Designing a minibinder for a thermonuclease family protein

The starting design is a 70-residue minibinder with three helices, set against a thermonuclease family protein from Pseudomonadota. Every structure and binding outcome here is computed, not measured.

Target sequence: MLLFLSLPAFAAKGTIAGHCRVVDGDTIWVDASSGNTEVRLQGVAAPEDPREPGGKEATAYMRQICEGEQVRCELDGSKTRGREVGICHVEGNDIGAKVIAAGLARDCPRFSKGRYQNLEQSQARHLAFPGYCSPR

Starting design: QDAGESPEERKARLEQAKRNIAAAAYSELKEAKKNAKGGDPASKREIAKLEKFLAKLENNPDYFEKLINQ

Modelled complex:
Amino acid sequence: MLLFLSLPAFAAKGTIAGHCRVVDGDTIWVDASSGNTEVRLQGVAAPEDPREPGGKEATAYMRQICEGEQVRCELDGSKTRGREVGICHVEGNDIGAKVIAAGLARDCPRFSKGRYQNLEQSQARHLAFPGYCSPR
Amino acid sequence: QDAGESPEERKARLEQAKRNIAAAAYSELKEAKKNAKGGDPASKREIAKLEKFLAKLENNPDYFEKLINQ
């Protein structure tokens, strides 16, 4: 019988770390001496700040948990509008998971593959759901 | 368009968001306190941050709204 080898959560295309500078509820900069990288949080759909209801709240919460903190992001190797895409942690906590669990953003299943499905709050259903988030 | 929210709907959404944020922060605080008993220094910093945040939410009834209207 084959033994299962326990692997780290995932093969990201690269890991970066630096200080978090928040753009909005699903986008941050990772500022390091080696360069600054804009990262779109994989599988997270926050409302547009300020245009959509909830947008300012998601941005404010992301600032509370990330702004100025040391952040580590595992990049998946894809880009969207020139931004890297990845999963980011502060103090070992997935900040995309946090904003979704707070009811301030929605799971984006096409990209999360269900990773945040159980964290999405029922009241977040009134938030905008981008068409690109629908599974195919 | 996404601009059809009434003042009452906004108030209810913000109250629920505040409750969810507080519940998540309390859960994180409990986990951080458990990890700090294991001697993890990052957990001690997280405890201090979470306690300050929760104290602001509890002791300043307008804090969350002020935060989102920066």
């Amino acid at each position: 019988m084959l033994l299962f080898l326990s692997l780290p959560a995932f093969a990201a295309k690269g890991t970066i770390a630096g200080h978090c500078r928040v753009v909005d509820g699903d986008t941050i900069w990772v500022d390091a001496s080696s360069g600054n990288t804009e990262v779109r949080l994989q599988g997270v759909a926050a409302p547009e700040d300020p245009r959509e209801p909830g947008g300012k709240e998601a941005t404010a919460y992301m600032r509370q948990i990330c702004e100025g903190e040391q952040v580590r992001c595992e990049l998946d190797g894809s880009k969207t509008r020139g931004r890297e895409v990845g999963i980011c942690h502060v103090e070992g906590n997935d900040i995309g998971a946090k904003v979704i669990a707070a009811g301030l953003a929605r799971d984006c299943p096409r990209f999360s593959k269900g990773r945040y499905q159980n964290l999405e709050q029922s009241q977040a259903r009134h938030l905008a759901f981008p068409g690109y988030c629908s599974p195919r | 368009q996404d601009a059809g929210e009434s003042p009452e709907e906004r108030k209810a959404r913000l109250e629920q968001a505040k409750r969810n944020i507080a519940a998540a922060a309390y859960s994180e605080l409990k986990e951080a306190k458990k990890n700090a008993k294991g001697g993890d220094p990052a957990s001690k910093r997280e405890i201090a941050k979470l306690e300050k945040f929760l104290a602001k939410l509890e002791n300043n009834p307008d804090y969350f709204e002020k935060l989102i209207n920066q």

The binder's first helix runs past the target's Pro53, Glu57, Tyr61, Lys98, Ala102, Leu104 and Gln123. Its second helix forms salt bridges with the target's Glu69, Glu91 and Lys98, and its third rests on Lys56, Glu57 and Ala60. Each mutant carries replacements in the binder and is compared with the working design, the best so far, which stays the same unless a mutant is carried forward.

1. What do R13N and A17I in the first helix do together with L67P in the third? Prediction: The mutant is expected to bind more weakly, and its position is uncertain. The binder's Arg13 normally pairs with the target's Glu57, Ala17 grazes Leu104, and Leu67 rests on Ala60. Asparagine removes a charge, isoleucine adds bulk and proline can disrupt a helix, so any could contribute.

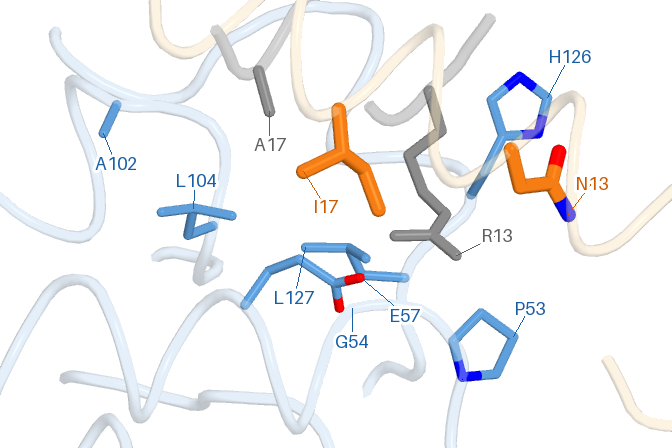
A17I and R13N near the target's Pro53, Glu57 and Leu104, with old side chains gray, new ones orange and target residues blue. The close-ups each come from a single predicted structure, whose polar contacts are dashed; the description keeps to bonds found in a majority of the models.

2. What about R13L alone? Prediction: Predicted binding is reduced, with no reliable placement. Arginine lies against the target's Pro53 and bridges to Glu57. Leucine, like asparagine, is shorter and uncharged, which suggests that reach or charge matters here.

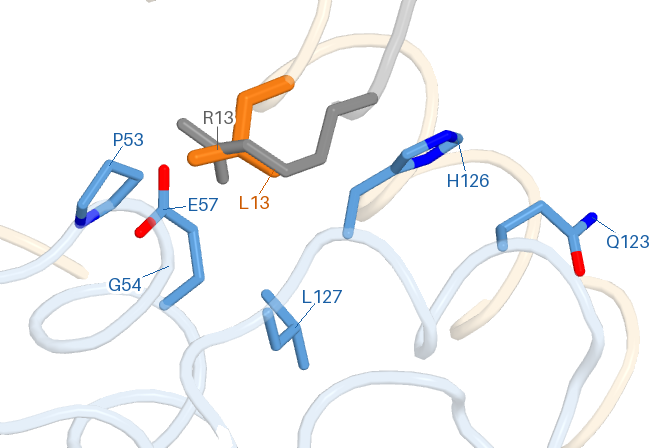
R13L with the target's Pro53, Gly54 and Glu57.

3. How does R45K in the second helix fare? Prediction: Predicted binding is essentially unchanged. Lysine keeps the positive charge but not arginine's salt bridges to the target's Glu69 and Glu91. The binder's Glu5 and Glu46 also lose contacts, while its Ala17 settles against the target's Leu104, possibly compensating.

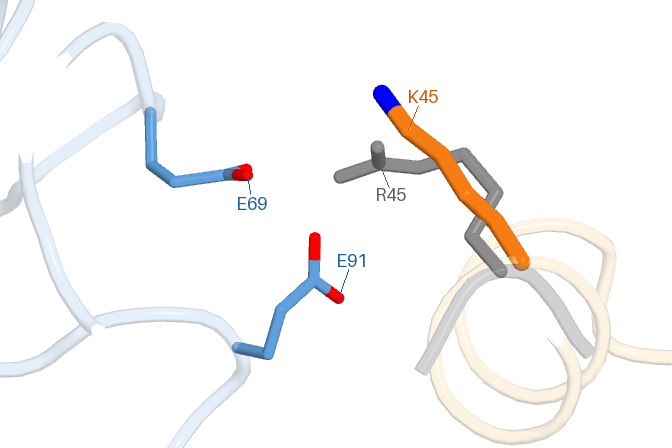
R45K with the target's Glu69 and Glu91.

4. Does Q16N in the first helix make a difference? Prediction: Expected affinity stays about level. Glutamine lies against the target's Gln123, and asparagine offers the same amide on a shorter chain. The mutant's placement is too uncertain to tell whether that contact survives.

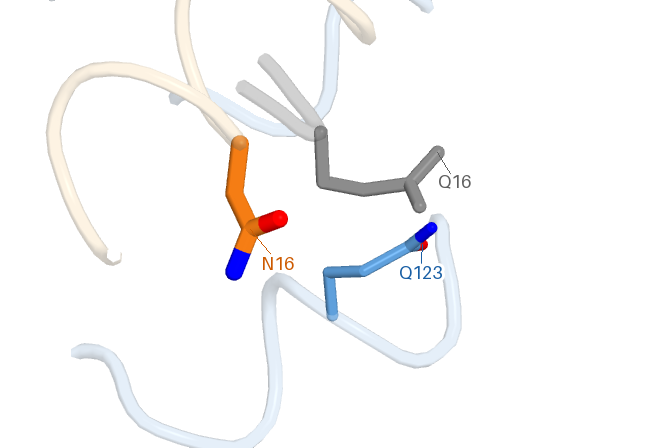
Q16N with the target's Gln123.

5. What follows from D2F and E5K in the opening loop, plus Y63F in the third helix? Prediction: The combination is predicted to reduce affinity. The binder's Asp2 and Glu5 normally touch the target's Pro53, and Tyr63 brushes Gln64. The loop becomes more positive and position 63 loses its hydroxyl, but without a dependable model of the complex the cause is unclear.

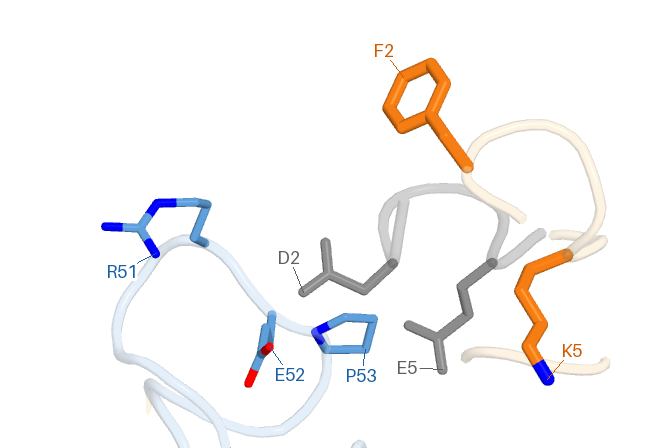
D2F and E5K, overlaid on the earlier design's pose, near the target's Arg51, Glu52 and Pro53.

6. How does A17L in the first helix work with E46D and K49L in the second? Prediction: Weaker binding is predicted, and the fit is unresolved. Leucine at 49 cannot reproduce lysine's salt bridge to the target's Glu69 or its hydrogen bond to the Gln64 backbone. Aspartate shortens the acid that pairs with the target's Lys98, and position 17 grows beside Leu104. These effects cannot be separated.

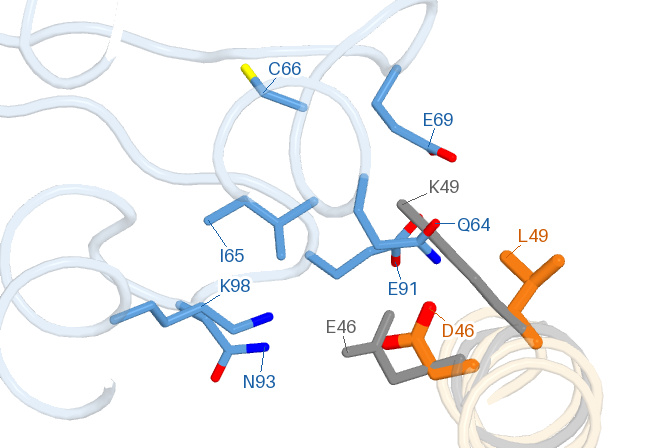
K49L and E46D, overlaid on the earlier design's pose, near the target's Gln64, Glu69, Glu91 and Lys98.

7. What does L14M do in the first helix? Prediction: It leaves predicted binding much as it is. Leucine packs against the target's Glu57, whereas the more flexible methionine only skims it. The binder's Arg45 and Glu46 also lose salt bridges to Glu91 and Lys98, respectively, at no evident cost.

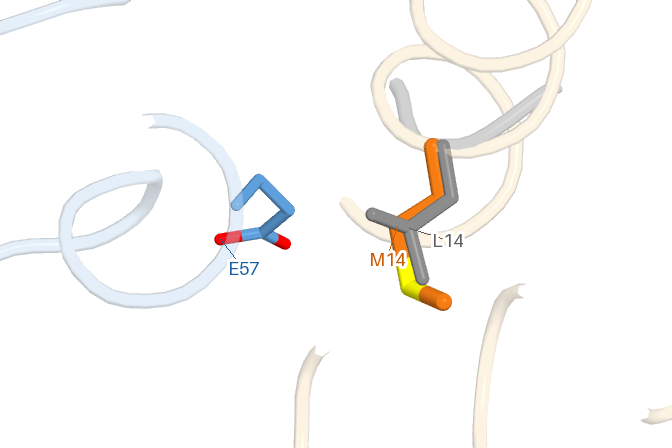
L14M with the target's Glu57.

8. And L14F at the same position? Prediction: Expected affinity is about the same. The ring makes no lasting target contact, but the binder's Phe64 now meets Glu57 and its Tyr63 hydrogen-bonds to the target's Gln64. Close packing from position 14 appears dispensable.

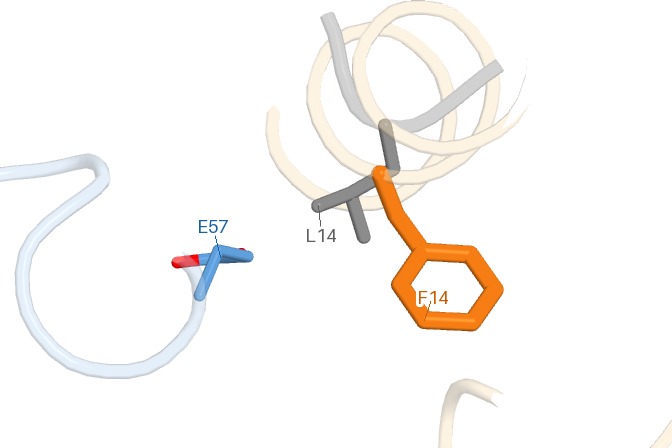
L14F with the target's Glu57.

9. What happens when Q16N and I21L in the first helix join E46Q in the second? Prediction: Predicted binding is reduced, and the binder has no clear position. Q16N alone is neutral, which casts suspicion on the others. I21L reshapes a side chain lying against the target's Tyr61 and Leu104, and E46Q removes the charge paired with Lys98.

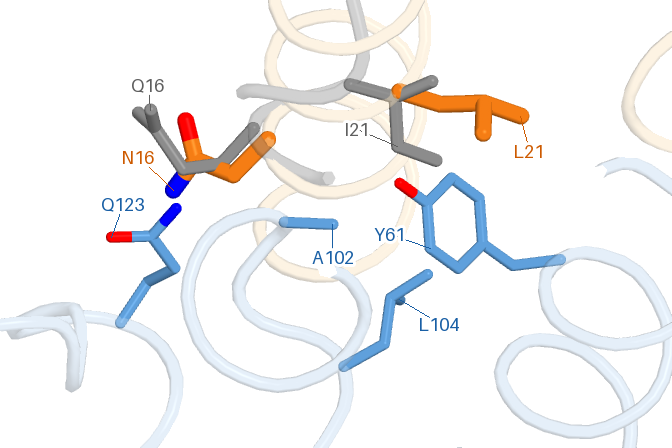
I21L and Q16N with the target's Tyr61, Ala102, Leu104 and Gln123.

10. How does A17S in the first helix fare with R45E and K49P in the second? Prediction: This mutant is predicted to bind more weakly, with an uncertain fit. Positive charges that pair with the target's Glu69 and Glu91 give way to a potentially repelled acid and a helix-breaking proline. Serine also adds polarity beside the target's Leu104. Each is a plausible contributor.

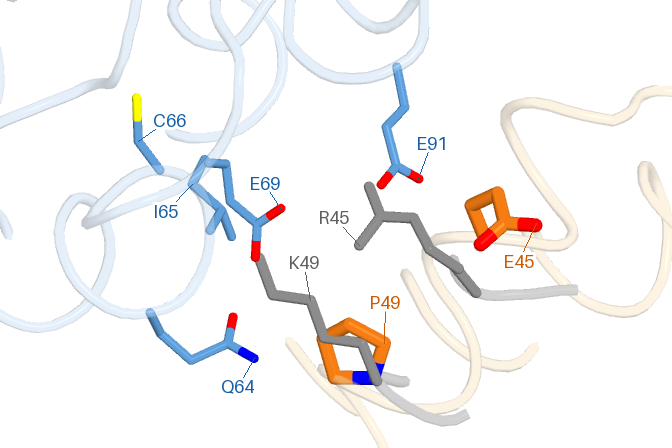
K49P and R45E with the target's Gln64, Glu69 and Glu91.

11. What does I21L do by itself? Prediction: It is expected to reduce affinity, and no trustworthy placement emerges. Leucine matches isoleucine in size but branches farther from the backbone, so the surface around the target's Tyr61 and Leu104 seems sensitive to shape. This could also account for mutant 9.

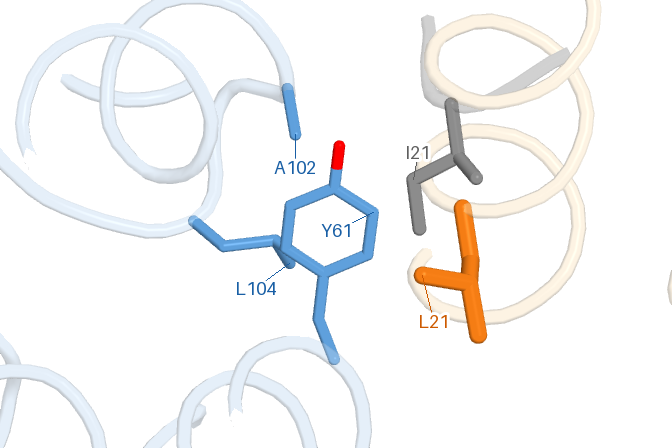
I21L with the target's Tyr61, Ala102 and Leu104.

12. What comes of E5P in the opening loop, A42M in the second helix and L67A in the third? Prediction: Modelled affinity falls, and the arrangement is uncertain. Proline stiffens the loop near the target's Pro53, methionine adds bulk near Glu91, and alanine trims the side chain resting on Ala60. Lost packing could matter, but no replacement is isolated.

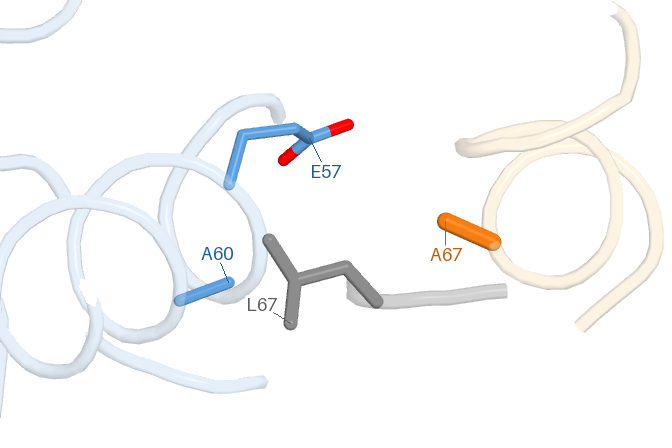
L67A, overlaid on the earlier design's pose, near the target's Glu57 and Ala60.

13. How does E28A in the first helix affect binding? Prediction: Predicted binding is unchanged overall. Glutamate lies along the target's Lys98 and pairs with its charge, while alanine loses touch. The salt bridge may be worth little, as is common when charges are exposed to water.

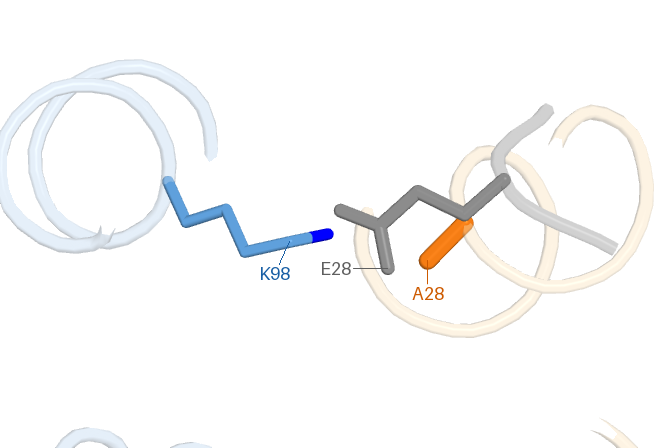
E28A with the target's Lys98.

14. What is the effect of Q16V in the first helix? Prediction: There is no clear change in expected affinity. Valine loses contact with the target's Gln123, and the binder's Glu5 leaves Pro53. Taken with Q16N, this suggests that position 16 contributes little.

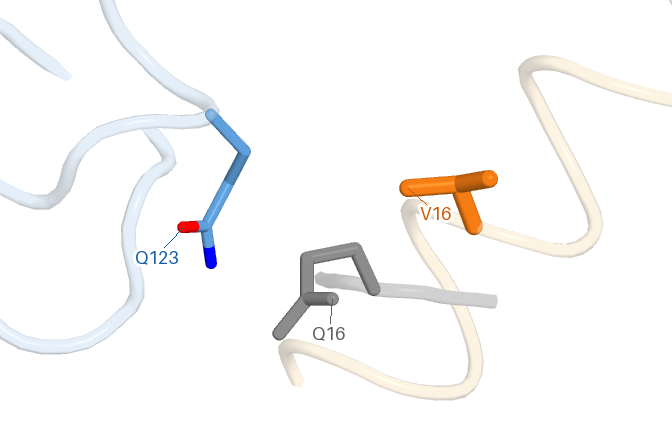
Q16V with the target's Gln123.

15. What about D2T in the opening loop? Prediction: The mutant is predicted to bind about as tightly as the working design. Both Thr2 and Glu5 of the binder come away from the target's Pro53, so these loop contacts seem peripheral.

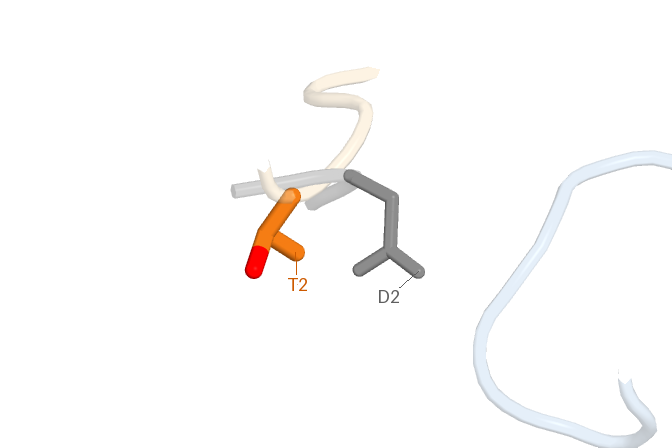
D2T, with the old binder overlaid on the new pose and no target residue near enough to draw.

16. What does A25H do in the first helix? Prediction: Predicted binding is greatly improved, and A25H enters the working design. Alanine makes no lasting contact, whereas histidine just reaches the target's Tyr61 and Lys98. Contacts also shift along the helix: the binder's Arg10 takes over the Glu57 salt bridge, Arg13 moves from Pro53 to Leu127, and Ala17 replaces Ile21 against Leu104. Histidine's light touch hardly explains so large a gain, which may come from this reseating.

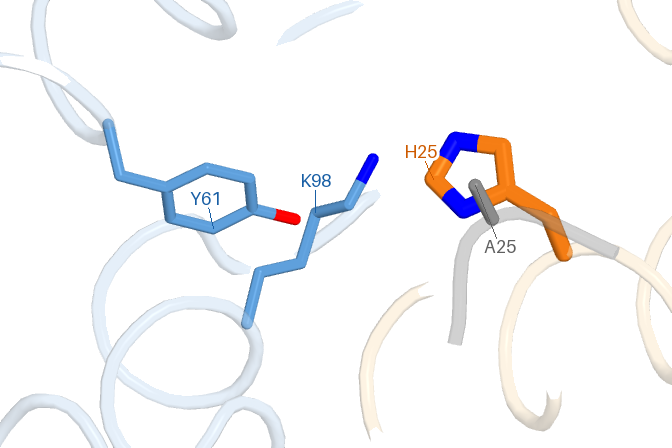
A25H with the target's Tyr61 and Lys98.

17. How does the neighboring replacement A24I fare? Prediction: It is expected to enhance affinity and is carried forward. Where alanine has no steady contact, isoleucine packs against the target's Lys98, Ala101 and Ala102. Their methyl and methylene groups plausibly suit a larger nonpolar partner. Hydrogen bonds also form from the binder's His25 to Tyr61 and Glu28 to Asn93, while Asn20 switches its bond from Gln123 to the Ala102 backbone.

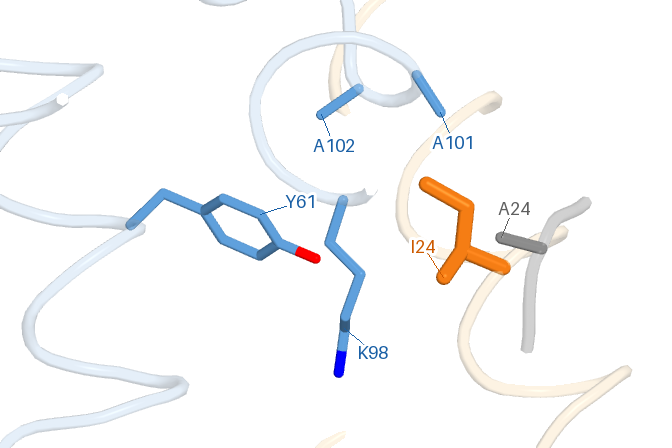
A24I with the target's Tyr61, Lys98, Ala101 and Ala102.

18. What follows from R10Y in the first helix, A36L in the loop after it and E46R in the second helix? Prediction: The mutant is predicted to bind more tightly and becomes the working design. Tyr10 trades arginine's salt bridge with the target's Glu57 for packing and a hydrogen bond. The binder's Glu46 by now sits near the like-charged Glu91, and arginine turns that likely repulsion into a salt bridge. Leu36 makes no steady target contact. Elsewhere, the binder's Phe64 moves from Glu57 to Tyr61, Leu14 leaves Glu57, and Glu28 loses its bond to Asn93. No single replacement can be credited.

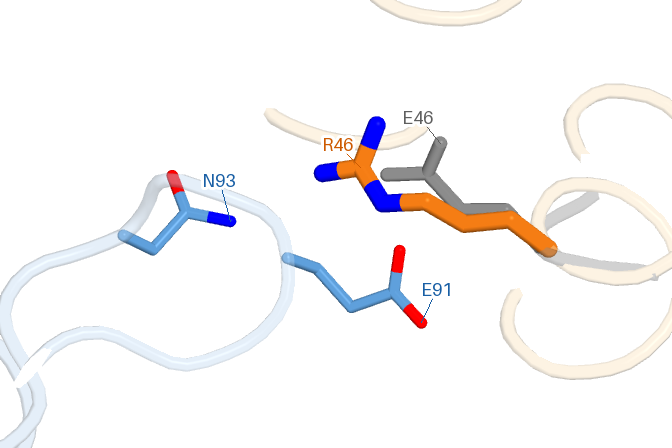
E46R with the target's Glu91 and Asn93.

19. What is the effect of F64L in the third helix? Prediction: Predicted binding is reduced, so the working design keeps Phe64. Its ring packs against the target's Tyr61, a contact that the smaller leucine fails to hold. An aromatic partner probably suits this surface better.

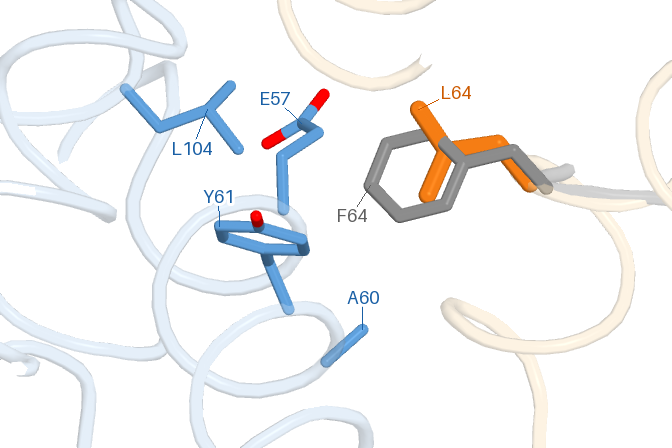
F64L with the target's Glu57, Ala60, Tyr61 and Leu104.

The best design overall is mutant 18, carrying R10Y, A24I, A25H, A36L and E46R. It is predicted to bind far more tightly than the starting design, with a confidently modelled interface.

Final design: QDAGESPEEYKARLEQAKRNIAAIHYSELKEAKKNLKGGDPASKRRIAKLEKFLAKLENNPDYFEKLINQ

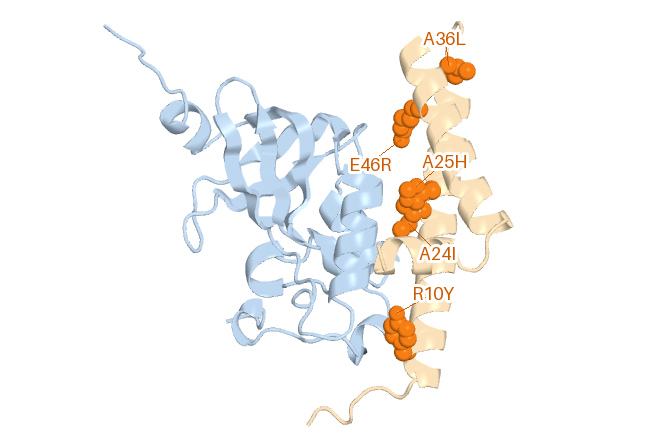
The final complex, with the target pale blue, the binder pale orange and side chains that differ from the start as orange spheres.

What does this target want from a binder? The predictions favor close packing around its Tyr61 and the patch formed by Lys98, Ala101 and Ala102. On the binder, that means isoleucine at 21, a nonpolar side chain such as isoleucine at 24, histidine at 25 for packing and hydrogen bonding, and an aromatic ring at 64. Asn20 adds a hydrogen bond to the target's backbone, while Phe53 and Ile68 cover its Gln64 and the stretch from Lys56 to Ala60.

The predictions also favor keeping the binder's Arg13. With less certainty, since they are tested only in combinations, they support Tyr10 against the target's Glu57 and positive side chains at 46 and 49 facing Glu91 and Glu69. Binder positions 2, 14, 16, 28 and 45 tolerate the single replacements tried in the starting design. The changes to avoid are leucine at 13, 21 or 64 and, more tentatively, prolines within helices or acids facing the target's glutamates.